Engineer: How does an antibody grip a site that mixes charged side chains, small hydrophobic patches and glycines with only backbone to offer? The target is a SUI1 domain-containing protein: MPPQQQTAYLHRESGGRGGKVVSVVKNLILTEEDMKALAKKLKQECGTGGTVKDGMIEIQGEHRQRMAEVLRKLGYKVKIAGG

The starting antibody Fv is: VH: EVQLVESGGGLVQPGGSLRLSCAASGFTFSDSYMNWVRQAPGKGLEWVGEIEPKILGGTTHYAESVKGRFTISRDDSKNSLYLQMNSLKTEDTAVYYCARRYFEDYDDDNDEEKSFPWGQGTTVTVSS VL: DIVMTQTPLSLSVTPGQPASISCKSSQSLDIFDGKSFLNWVLQKPGQSPQRLIYEGSKRASGVPDRFSGSGSGTDFTLKISRVEAEDVGVYYCMQTDYGFTFGQGTKLEIK

Predicted structure:
């Protein structure tokens, strides 16, 4: 599905490594290849590690603002969970 | 216009079970993170847990004090949130509120009505 | 988990005088455009909680302008420019970044 037809949801979550902060992108409708390519781009832009898991992209640390900027430039609609 | 109405509270003995409901209106329930918050008599507010939208997997998260005993569920067709409480303890005595967590749209920063009223809550009393 | 710490826990104020409540979080609550995942909630005696401030500094509908929220990062303040008798109750700060976590509450009384 083209980026312009998708909404990416950004979450803060706790990782398994001592409860460290993880930034997560959910609700992506991408092929496995495109998912890995997006994950690689996000890791590069955020300067940290990350993985693709269960159709989601996890980036180590707090990077939701930077990830939102990258996703918007690629054409995604972006929502950040919060109140 | 946003309304959250809790129900299902009552008196129950320790070890018992009770199911709370929250009826929602005035917003898109299916896209919302929904929460339970409680307040024991004379105490402060305490988060109980959260359920994510089903489109995001419907994942639940719980405060440590209720893990394994409480289950949060949702029925988007009825705009309803539920709390199943099992193995109740006297410490679970409280007024229970439901609450919505909203999204910040990166592309739309003009949302003047993000403040949601709290409902009246529903009272659970766990006593011999 | 995000820990929220309020000071003071109790406040006794002469009507017409200002009041100030501090809230510190264990992690930054900033999002973007000067917004923060920080709310202030008032619970008046015998009533349900009501939201006063959201996004760190925005007043909820119907909240008098004598209430103001400020701060960013980990440090937030609620100010009441002139306390009135109807302001009596318990004030909580609350983070909304990951679930909800509340401060201990600050009880405001009139002396």
């Amino acid at each position: 599905m083209p980026p312009q037809q998708q909404t990416a949801y950004l979450h803060r979550e706790s990782g398994g490594r001592g409860g460290k902060v993880v930034s997560v992108v959910k609700n992506l409708i991408l092929t496995e290849e495109d998912m890995k390519a997006l994950a690689k781009k996000l890791k590069q832009e955020c300067g940290t590690g990350g993985t693709v898991k269960d159709g989601m992209i996890e980036i180590q640390g707090e990077h939701r603002q930077r990830m939102a900027e990258v996703l918007r430039k690629l054409g995604y609609k972006v929502k950040i969970a919060g109140g | 216009e946003v309304q959250l109405v809790e129900s299902g509270g009552g008196l129950v003995q320790p070890g018992g079970s009770l199911r709370l409901s929250c009826a929602a209106s005035g917003f898109t329930f299916s896209d919302s993170y929904m929460n339970w918050v409680r307040q024991a008599p004379g105490k402060g507010l305490e988060w109980v847990g959260e359920i994510e939208p089903k489109i995001l997997g419907g994942t639940t998260h719980y405060a440590e004090s209720v893990k394994g005993r409480f289950t949060i569920s949702r029925d988007d067709s009825k705009n309803s949130l539920y709390l199943q409480m099992n193995s109740l303890k006297t410490e679970d005595t409280a007024v229970y509120y439901c609450a919505r967590r909203y999204f910040e749209d990166y592309d739309d920063d003009n949302d003047e009505e993000k403040s949601f009223p709290w409902g009246q809550g529903t009272t659970v009393t766990v006593s011999s | 988990d995000i820990v929220m710490t309020q000071t003071p826990l109790s406040l006794s104020v002469t009507p017409g005088q200002p009041a100030s409540i501090s809230c510190k979080s264990s992690q930054s609550l900033d999002i973007f455009d000067g917004k923060s995942f920080l709310n202030w909630v008032l619970q008046k005696p015998g009533q349900s909680p009501q939201r006063l401030i959201y996004e760190g500094s925005k007043r909820a509908s119907g909240v008098p302008d004598r209430f103001s929220g400020s701060g960013s990062g980990t440090d937030f303040t609620l100010k009441i420019s002139r306390v009135e008798a109807e302001d009596v109750g318990v004030y909580y700060c609350m983070q909304t970044d990951y679930g909800f976590t509340f401060g201990q509450g600050t009880k405001l009384e009139i002396k």

Analyst: It has to match both shape and polarity. All structures and binding effects here are computed, so they are plausible estimates and not measurements. H: and L: mark the binder's heavy and light chains, target residues have no prefix, and numbering is sequential along each chain. Each mutant is compared with the template, the best design so far.

Engineer: Take H:I55H with L:T96L. H:I55 rests against N27, while L:T96 touches G83 and hydrogen-bonds to its backbone. What happens?

Analyst: The pair is predicted to diminish binding, so the template stays. No reliable pose emerges, leaving no contacts to explain the loss or divide the blame.

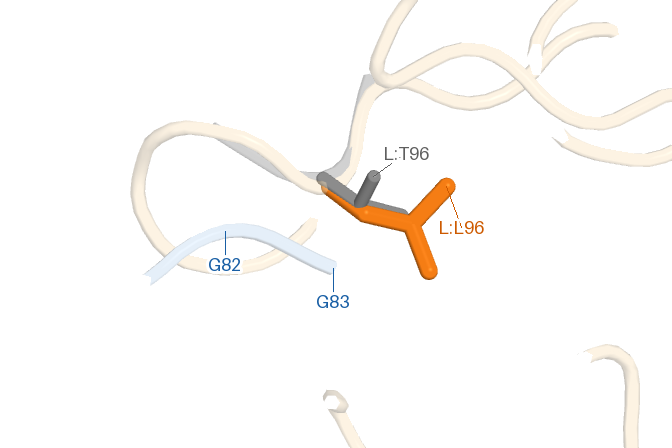
L:T96L near G82 and G83, with the old side chain gray, the new one orange and target residues blue. These views use one predicted model apiece and draw its polar contacts as dashes; some don't hold up in repeat predictions, and the text doesn't count them.

Engineer: What about L:I31L with L:E55M? L:I31 grazes Q65, and L:E55 has no consistent target contact.

Analyst: Predicted binding is about the same, and neither is kept. L:L31 reaches I80, L:M55 finds no steady partner, and L:F37 shifts from A81 to R64. The contacts seem to rearrange without net benefit.

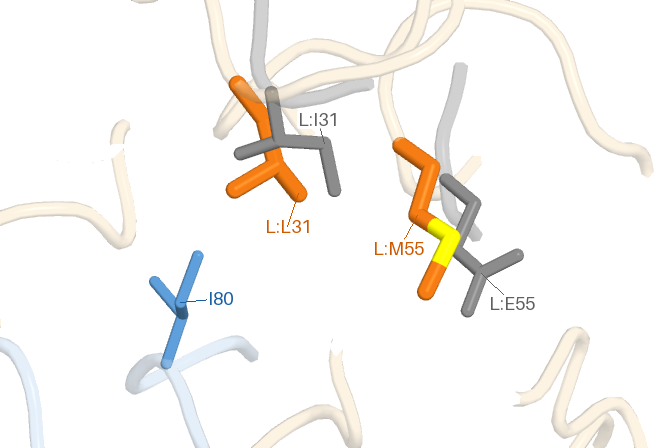
L:I31L and L:E55M, shown with I80.

Engineer: Suppose L:T96H accompanies L:D97Q in CDR-L3. The threonine holds G83, and the aspartate forms salt bridges with R12 and R64, though it lies near the acidic E62.

Analyst: This mutant is expected to diminish binding and is dropped. Its placement is uncertain, so lost charge pairing and crowding near G83 are only possibilities.

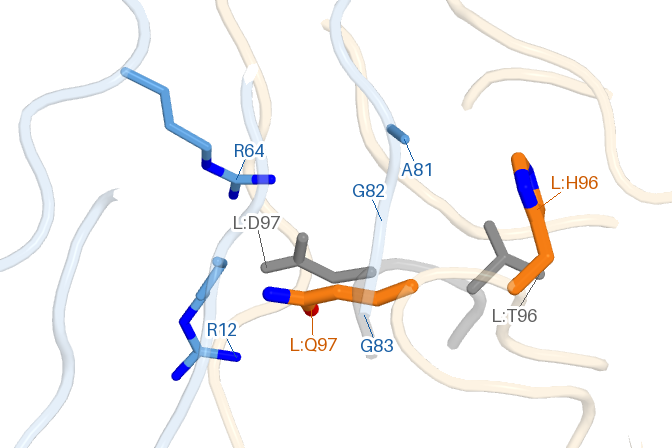
L:D97Q and L:T96H with R12, R64, A81, G82 and G83.

Engineer: And L:D97F alone, putting an aromatic ring where the aspartate meets those arginines?

Analyst: That is also predicted to diminish binding, and L:D97 stays. There is no trustworthy pose, but the result suggests that attraction to R12 and R64 outweighs repulsion from E62.

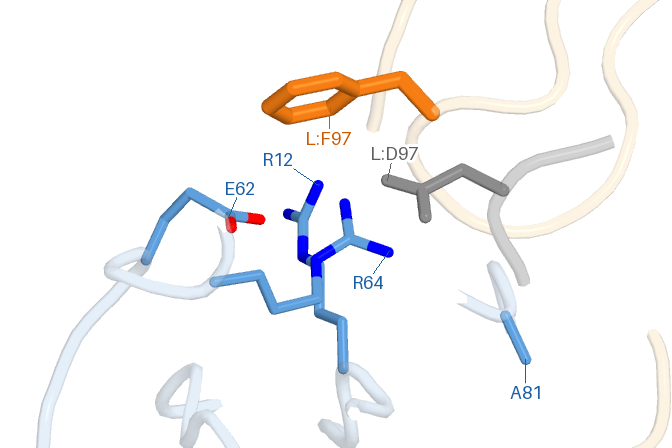
L:D97F among R12, E62, R64 and A81.

Engineer: How does H:Y33V with H:L56T fare? In CDR-H1, H:Y33 hydrogen-bonds to H11 and lies against H11 and A81. In CDR-H2, H:L56 touches Y9.

Analyst: Together they are predicted to boost binding greatly, and this becomes the template. H:V33 makes no steady contact, but H:T56 meets Y9, H11 and K26. H:E52 and H:F103 also reach H11, and H:I55 reaches Y9. Smaller side chains may let the loops settle against the target's strands, though neither mutation can be credited alone.

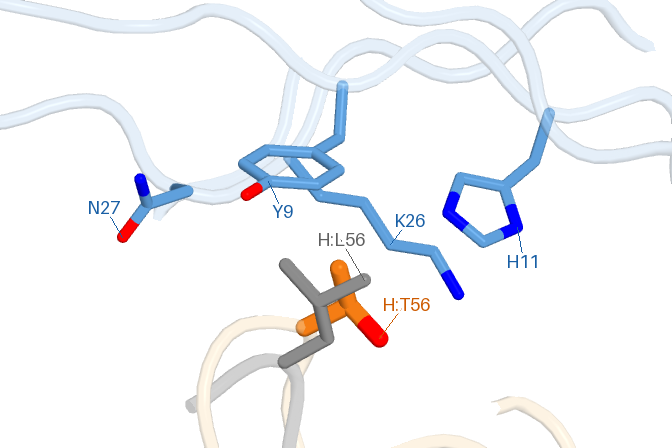
H:L56T with Y9, H11, K26 and N27.

Engineer: H:D105 in CDR-H3 leans on K79. What does the longer acid of H:D105E do?

Analyst: It leaves modelled binding essentially unchanged and is not adopted. H:E105 still touches K79, while hydrogen bonds shift around G82 and G83 and H:D107 loses its packing against R72. Either acid appears to fit.

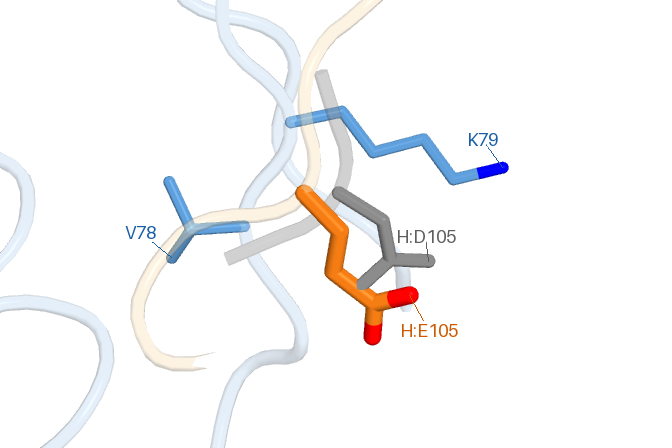
H:D105E beside V78 and K79.

Engineer: H:V33 has no steady partner on the target. What comes of H:V33L?

Analyst: Leucine is predicted to boost binding and joins the template. It only brushes H11 and A81, but H:R101 gains a hydrogen bond to the G82 backbone, and L:N39 to that of G83. The benefit may be indirect, with a larger nonpolar side chain supporting neighboring loops.

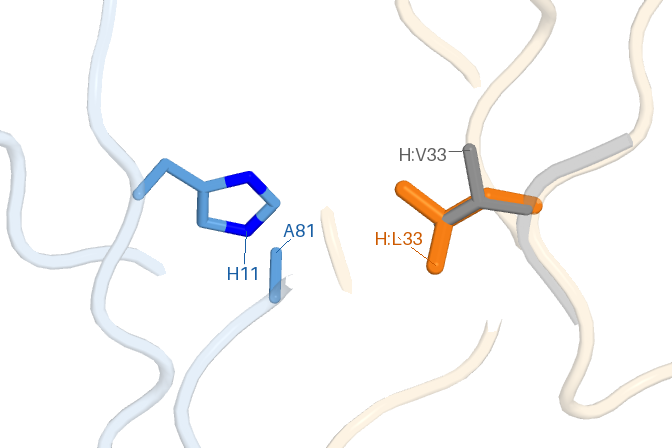
H:V33L near H11 and A81.

Engineer: Consider H:I55E with H:R101S. H:I55 sits against Y9 and N27, and H:R101 contacts G82 and hydrogen-bonds to its backbone.

Analyst: The prediction is diminished binding, so both are discarded. H:E55 hydrogen-bonds to Y9 in place of the former packing, H:S101 merely skims G83, and L:N39 loses its bond to G83. Serine is probably too short to replace arginine, but either mutation could be responsible.

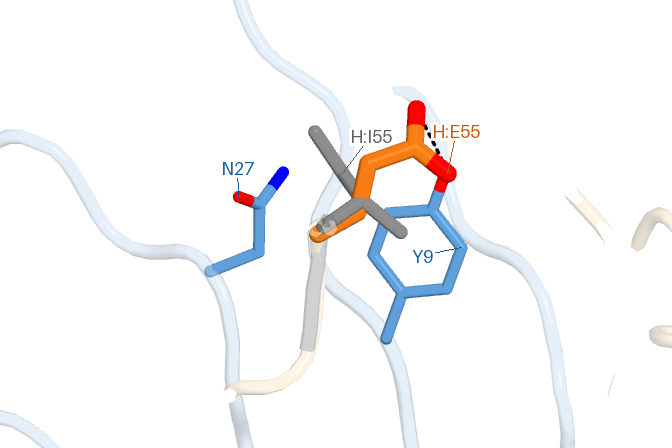
H:I55E with Y9 and N27.

Engineer: What about L:I31S in CDR-L1, where isoleucine makes only glancing contact with Q65?

Analyst: It is predicted to boost binding and is carried forward. L:S31 forms a hydrogen bond with Q65 involving backbone, L:F32 reaches A68, and H:E104 packs against I80. Meanwhile L:F37 leaves A81, and L:N39 and L:T96 lose their hydrogen bonds to G83. A small polar residue may seat this loop better against the helix.

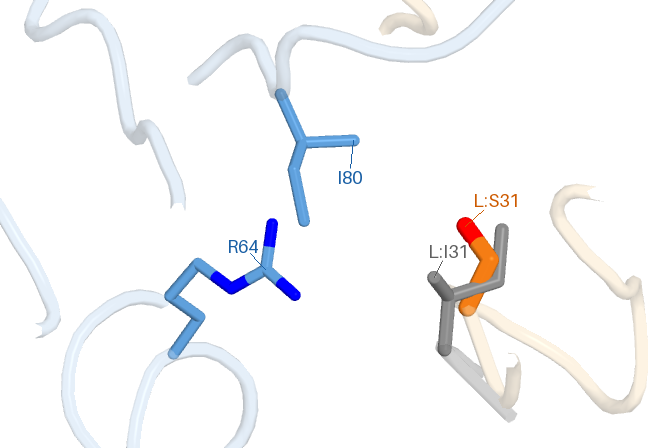
L:I31S, shown with R64 and I80.

Engineer: H:L33 lightly touches H11 and A81. How does H:L33D compare?

Analyst: Aspartate is predicted to diminish binding sharply, so leucine stays. H:D33 has no stable contact. Although H:R101 gains packing against G82 and G83, the hydrogen bonds from H:Y102 to G82 and L:S31 to Q65 disappear. A partly buried charge without a partner could be unsettling the loops.

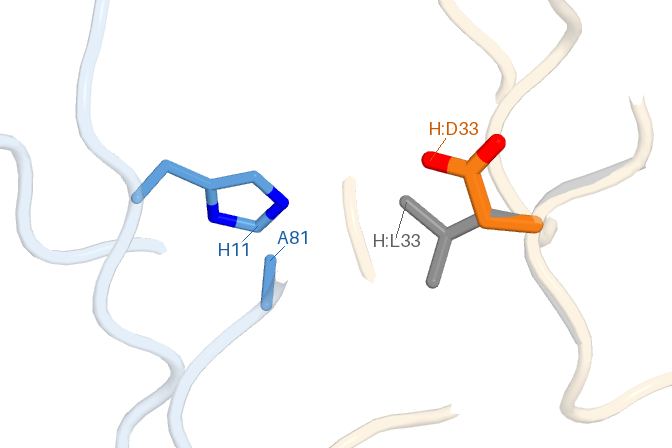
H:L33D near H11 and A81.

Engineer: And H:I55M, replacing the branched side chain on Y9 and N27 with a flexible one?

Analyst: Computed binding holds roughly level, and the template keeps isoleucine. Methionine retains Y9 but gives up N27, suggesting that the N27 contact matters little.

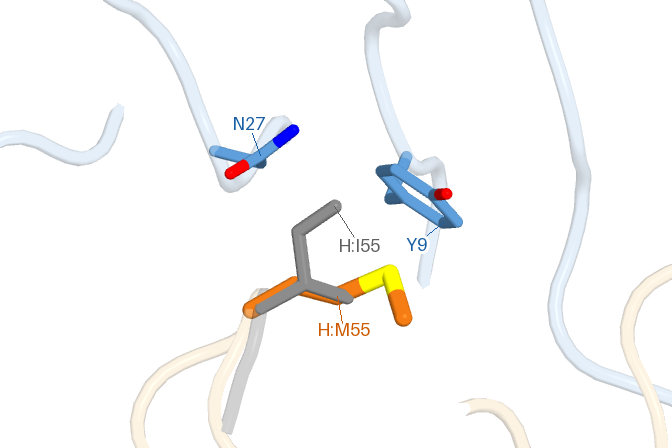
H:I55M beside Y9 and N27.

Engineer: Now pair H:Y106F with L:F37D. H:Y106 lies against A68, R72 and V78 and pairs backbones with V78. L:F37 covers I80 and G82.

Analyst: This mutant is predicted to diminish binding greatly and is set aside. H:F106 keeps the tyrosine's contacts and adds E69. L:D37 trades its packing for a salt bridge with R64. L:D33 takes over from L:S31 in bonding to Q65, while L:F32 and H:E104 lose packing against A68 and I80, respectively. Removing the light-chain ring seems the likelier cause, although that mutation is not isolated.

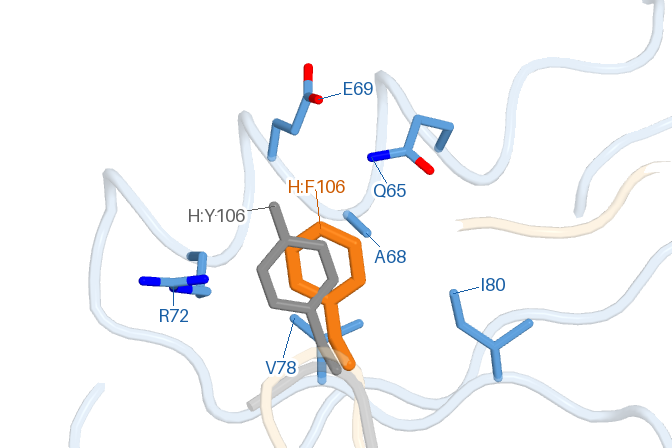
H:Y106F with Q65, A68, E69, R72, V78 and I80.

Engineer: H:E52 forms a salt bridge with K26 but sits close to the like charge of E13. What does H:E52Y do?

Analyst: It is expected to diminish binding, so glutamate remains. Tyrosine rests on H11 and hydrogen-bonds to E13, and H:R101 gains contact with G83. These apparently fail to repay the lost pairing with K26.

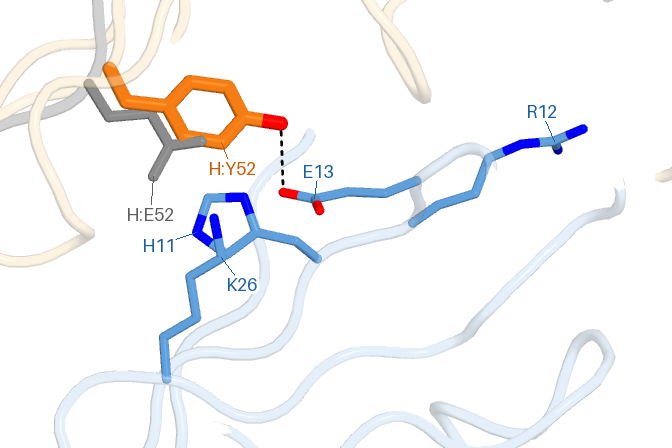
H:E52Y among H11, R12, E13 and K26.

Engineer: H:E104 touches I80, and their backbones hydrogen-bond. What about H:E104I?

Analyst: Little change in binding is predicted, and the template stands. Isoleucine preserves both interactions and adds contact with G82 and G83, while L:S31 loses its Q65 bond. This position probably works mainly through its backbone.

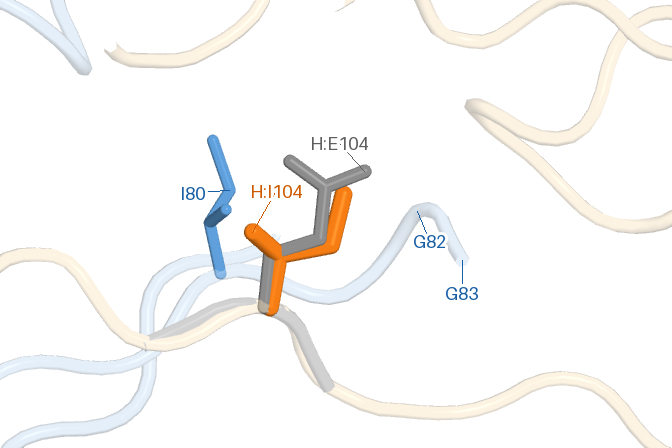
H:E104I with I80, G82 and G83.

Engineer: L:Q27 hydrogen-bonds to R12. How does L:Q27M fare?

Analyst: Predicted binding stays about where it was, so glutamine is retained. Methionine touches V21 instead. Either the exchange is even or neither contact contributes much.

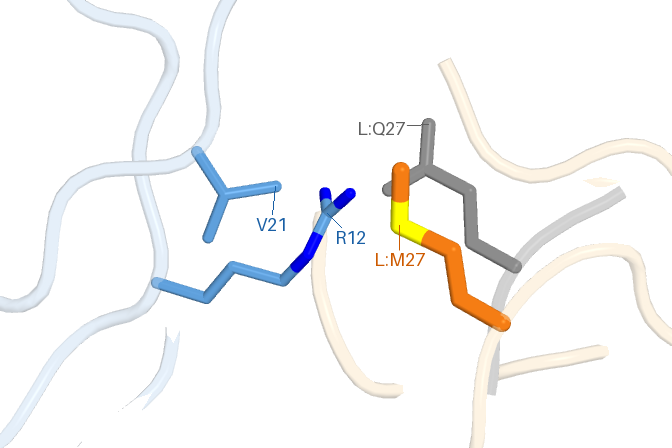
L:Q27M near R12 and V21.

Engineer: Take H:Y102K with L:F37N. H:Y102 pairs backbones with G82 and lies against G83, while L:F37 rests on I80 and G82.

Analyst: The combination is predicted to diminish binding steeply, and neither is kept. H:K102 holds the backbone bond but loses the G83 packing. L:N37 keeps G82 and leaves I80. It hydrogen-bonds to G83, as do L:N39 and L:E55, but L:S31 and L:F32 lose their holds on Q65 and A68. New polar contacts seem a poor substitute for aromatic packing, though the cost of each ring is unresolved.

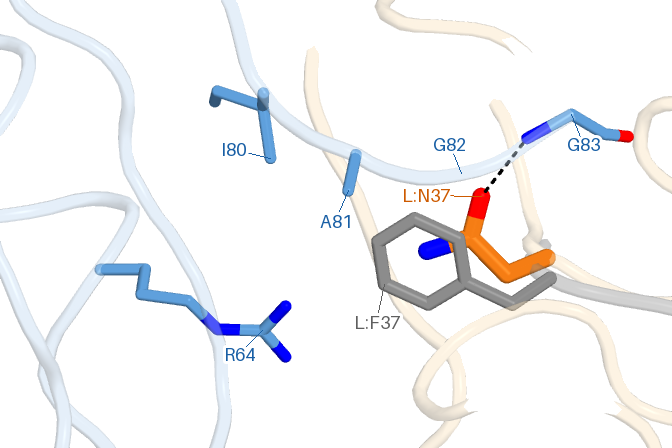
L:F37N with R64, I80, A81, G82 and G83.

Engineer: In this template L:T96 simply rests against G83. What does L:T96L do by itself?

Analyst: It is predicted to diminish binding greatly, so threonine stays. Leucine still touches G83, H:E104 shifts its packing from I80 to G82, and L:N39 regains its G83 bond. Those contacts hardly explain so large a loss. Limited room at the end of the target chain would fit this result and the earlier pairs containing leucine or histidine here.

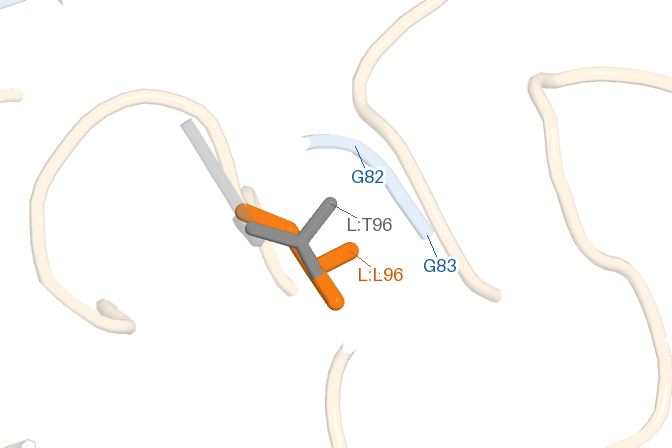
L:T96L beside G82 and G83.

Engineer: Which design comes out best overall?

Analyst: The template carrying H:Y33L, H:L56T and L:I31S relative to the start. Together they are predicted to boost binding greatly, and the interface is modelled with confidence. Its sequence is: VH: EVQLVESGGGLVQPGGSLRLSCAASGFTFSDSLMNWVRQAPGKGLEWVGEIEPKITGGTTHYAESVKGRFTISRDDSKNSLYLQMNSLKTEDTAVYYCARRYFEDYDDDNDEEKSFPWGQGTTVTVSS VL: DIVMTQTPLSLSVTPGQPASISCKSSQSLDSFDGKSFLNWVLQKPGQSPQRLIYEGSKRASGVPDRFSGSGSGTDFTLKISRVEAEDVGVYYCMQTDYGFTFGQGTKLEIK

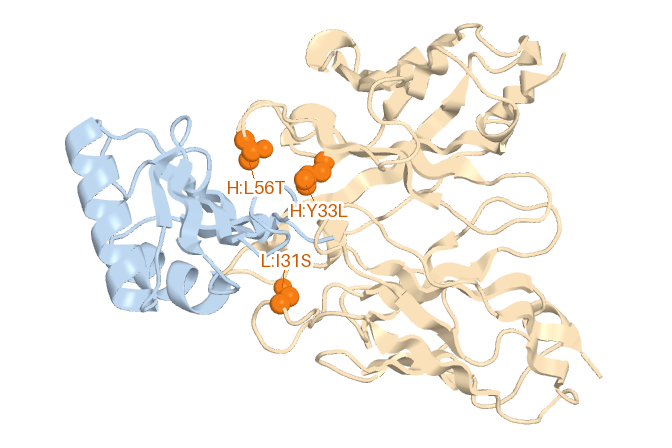
The whole final complex, with the target pale blue, the binder pale orange and the side chains that differ from the start as orange spheres.

Engineer: What does this target want from a binder?

Analyst: The predictions favor a CDR-H3 that follows the target's terminal strand and tail, with H:Y102, H:E104 and H:Y106 pairing backbones with G82, I80 and V78. Aromatic rings surround that stretch: H:F103 spans Y9, H11 and K79 through A81, while L:F32 and L:F37 cover I80. Acids meet the basic residues, with L:D97 at R12 and R64 and H:E52 at K26, both favored despite nearby like charges. H:D107 pairs with R72, though no mutant tests it.

They also favor nonpolar leucine at H:33, small polar serine at L:31 and compact threonine at L:96. Threonine at H:56 is supported only as part of a pair. H:55 tolerates methionine, and H:104, H:105 and L:27 allow some variation. The changes to avoid, by these predictions, are an acid at H:33, bulk at L:96 and loss of the charge at H:52 or L:97. Paired mutations also caution against shortening H:R101 or trading the rings of L:F37 and H:Y102 for polar side chains, even when new hydrogen bonds or salt bridges appear.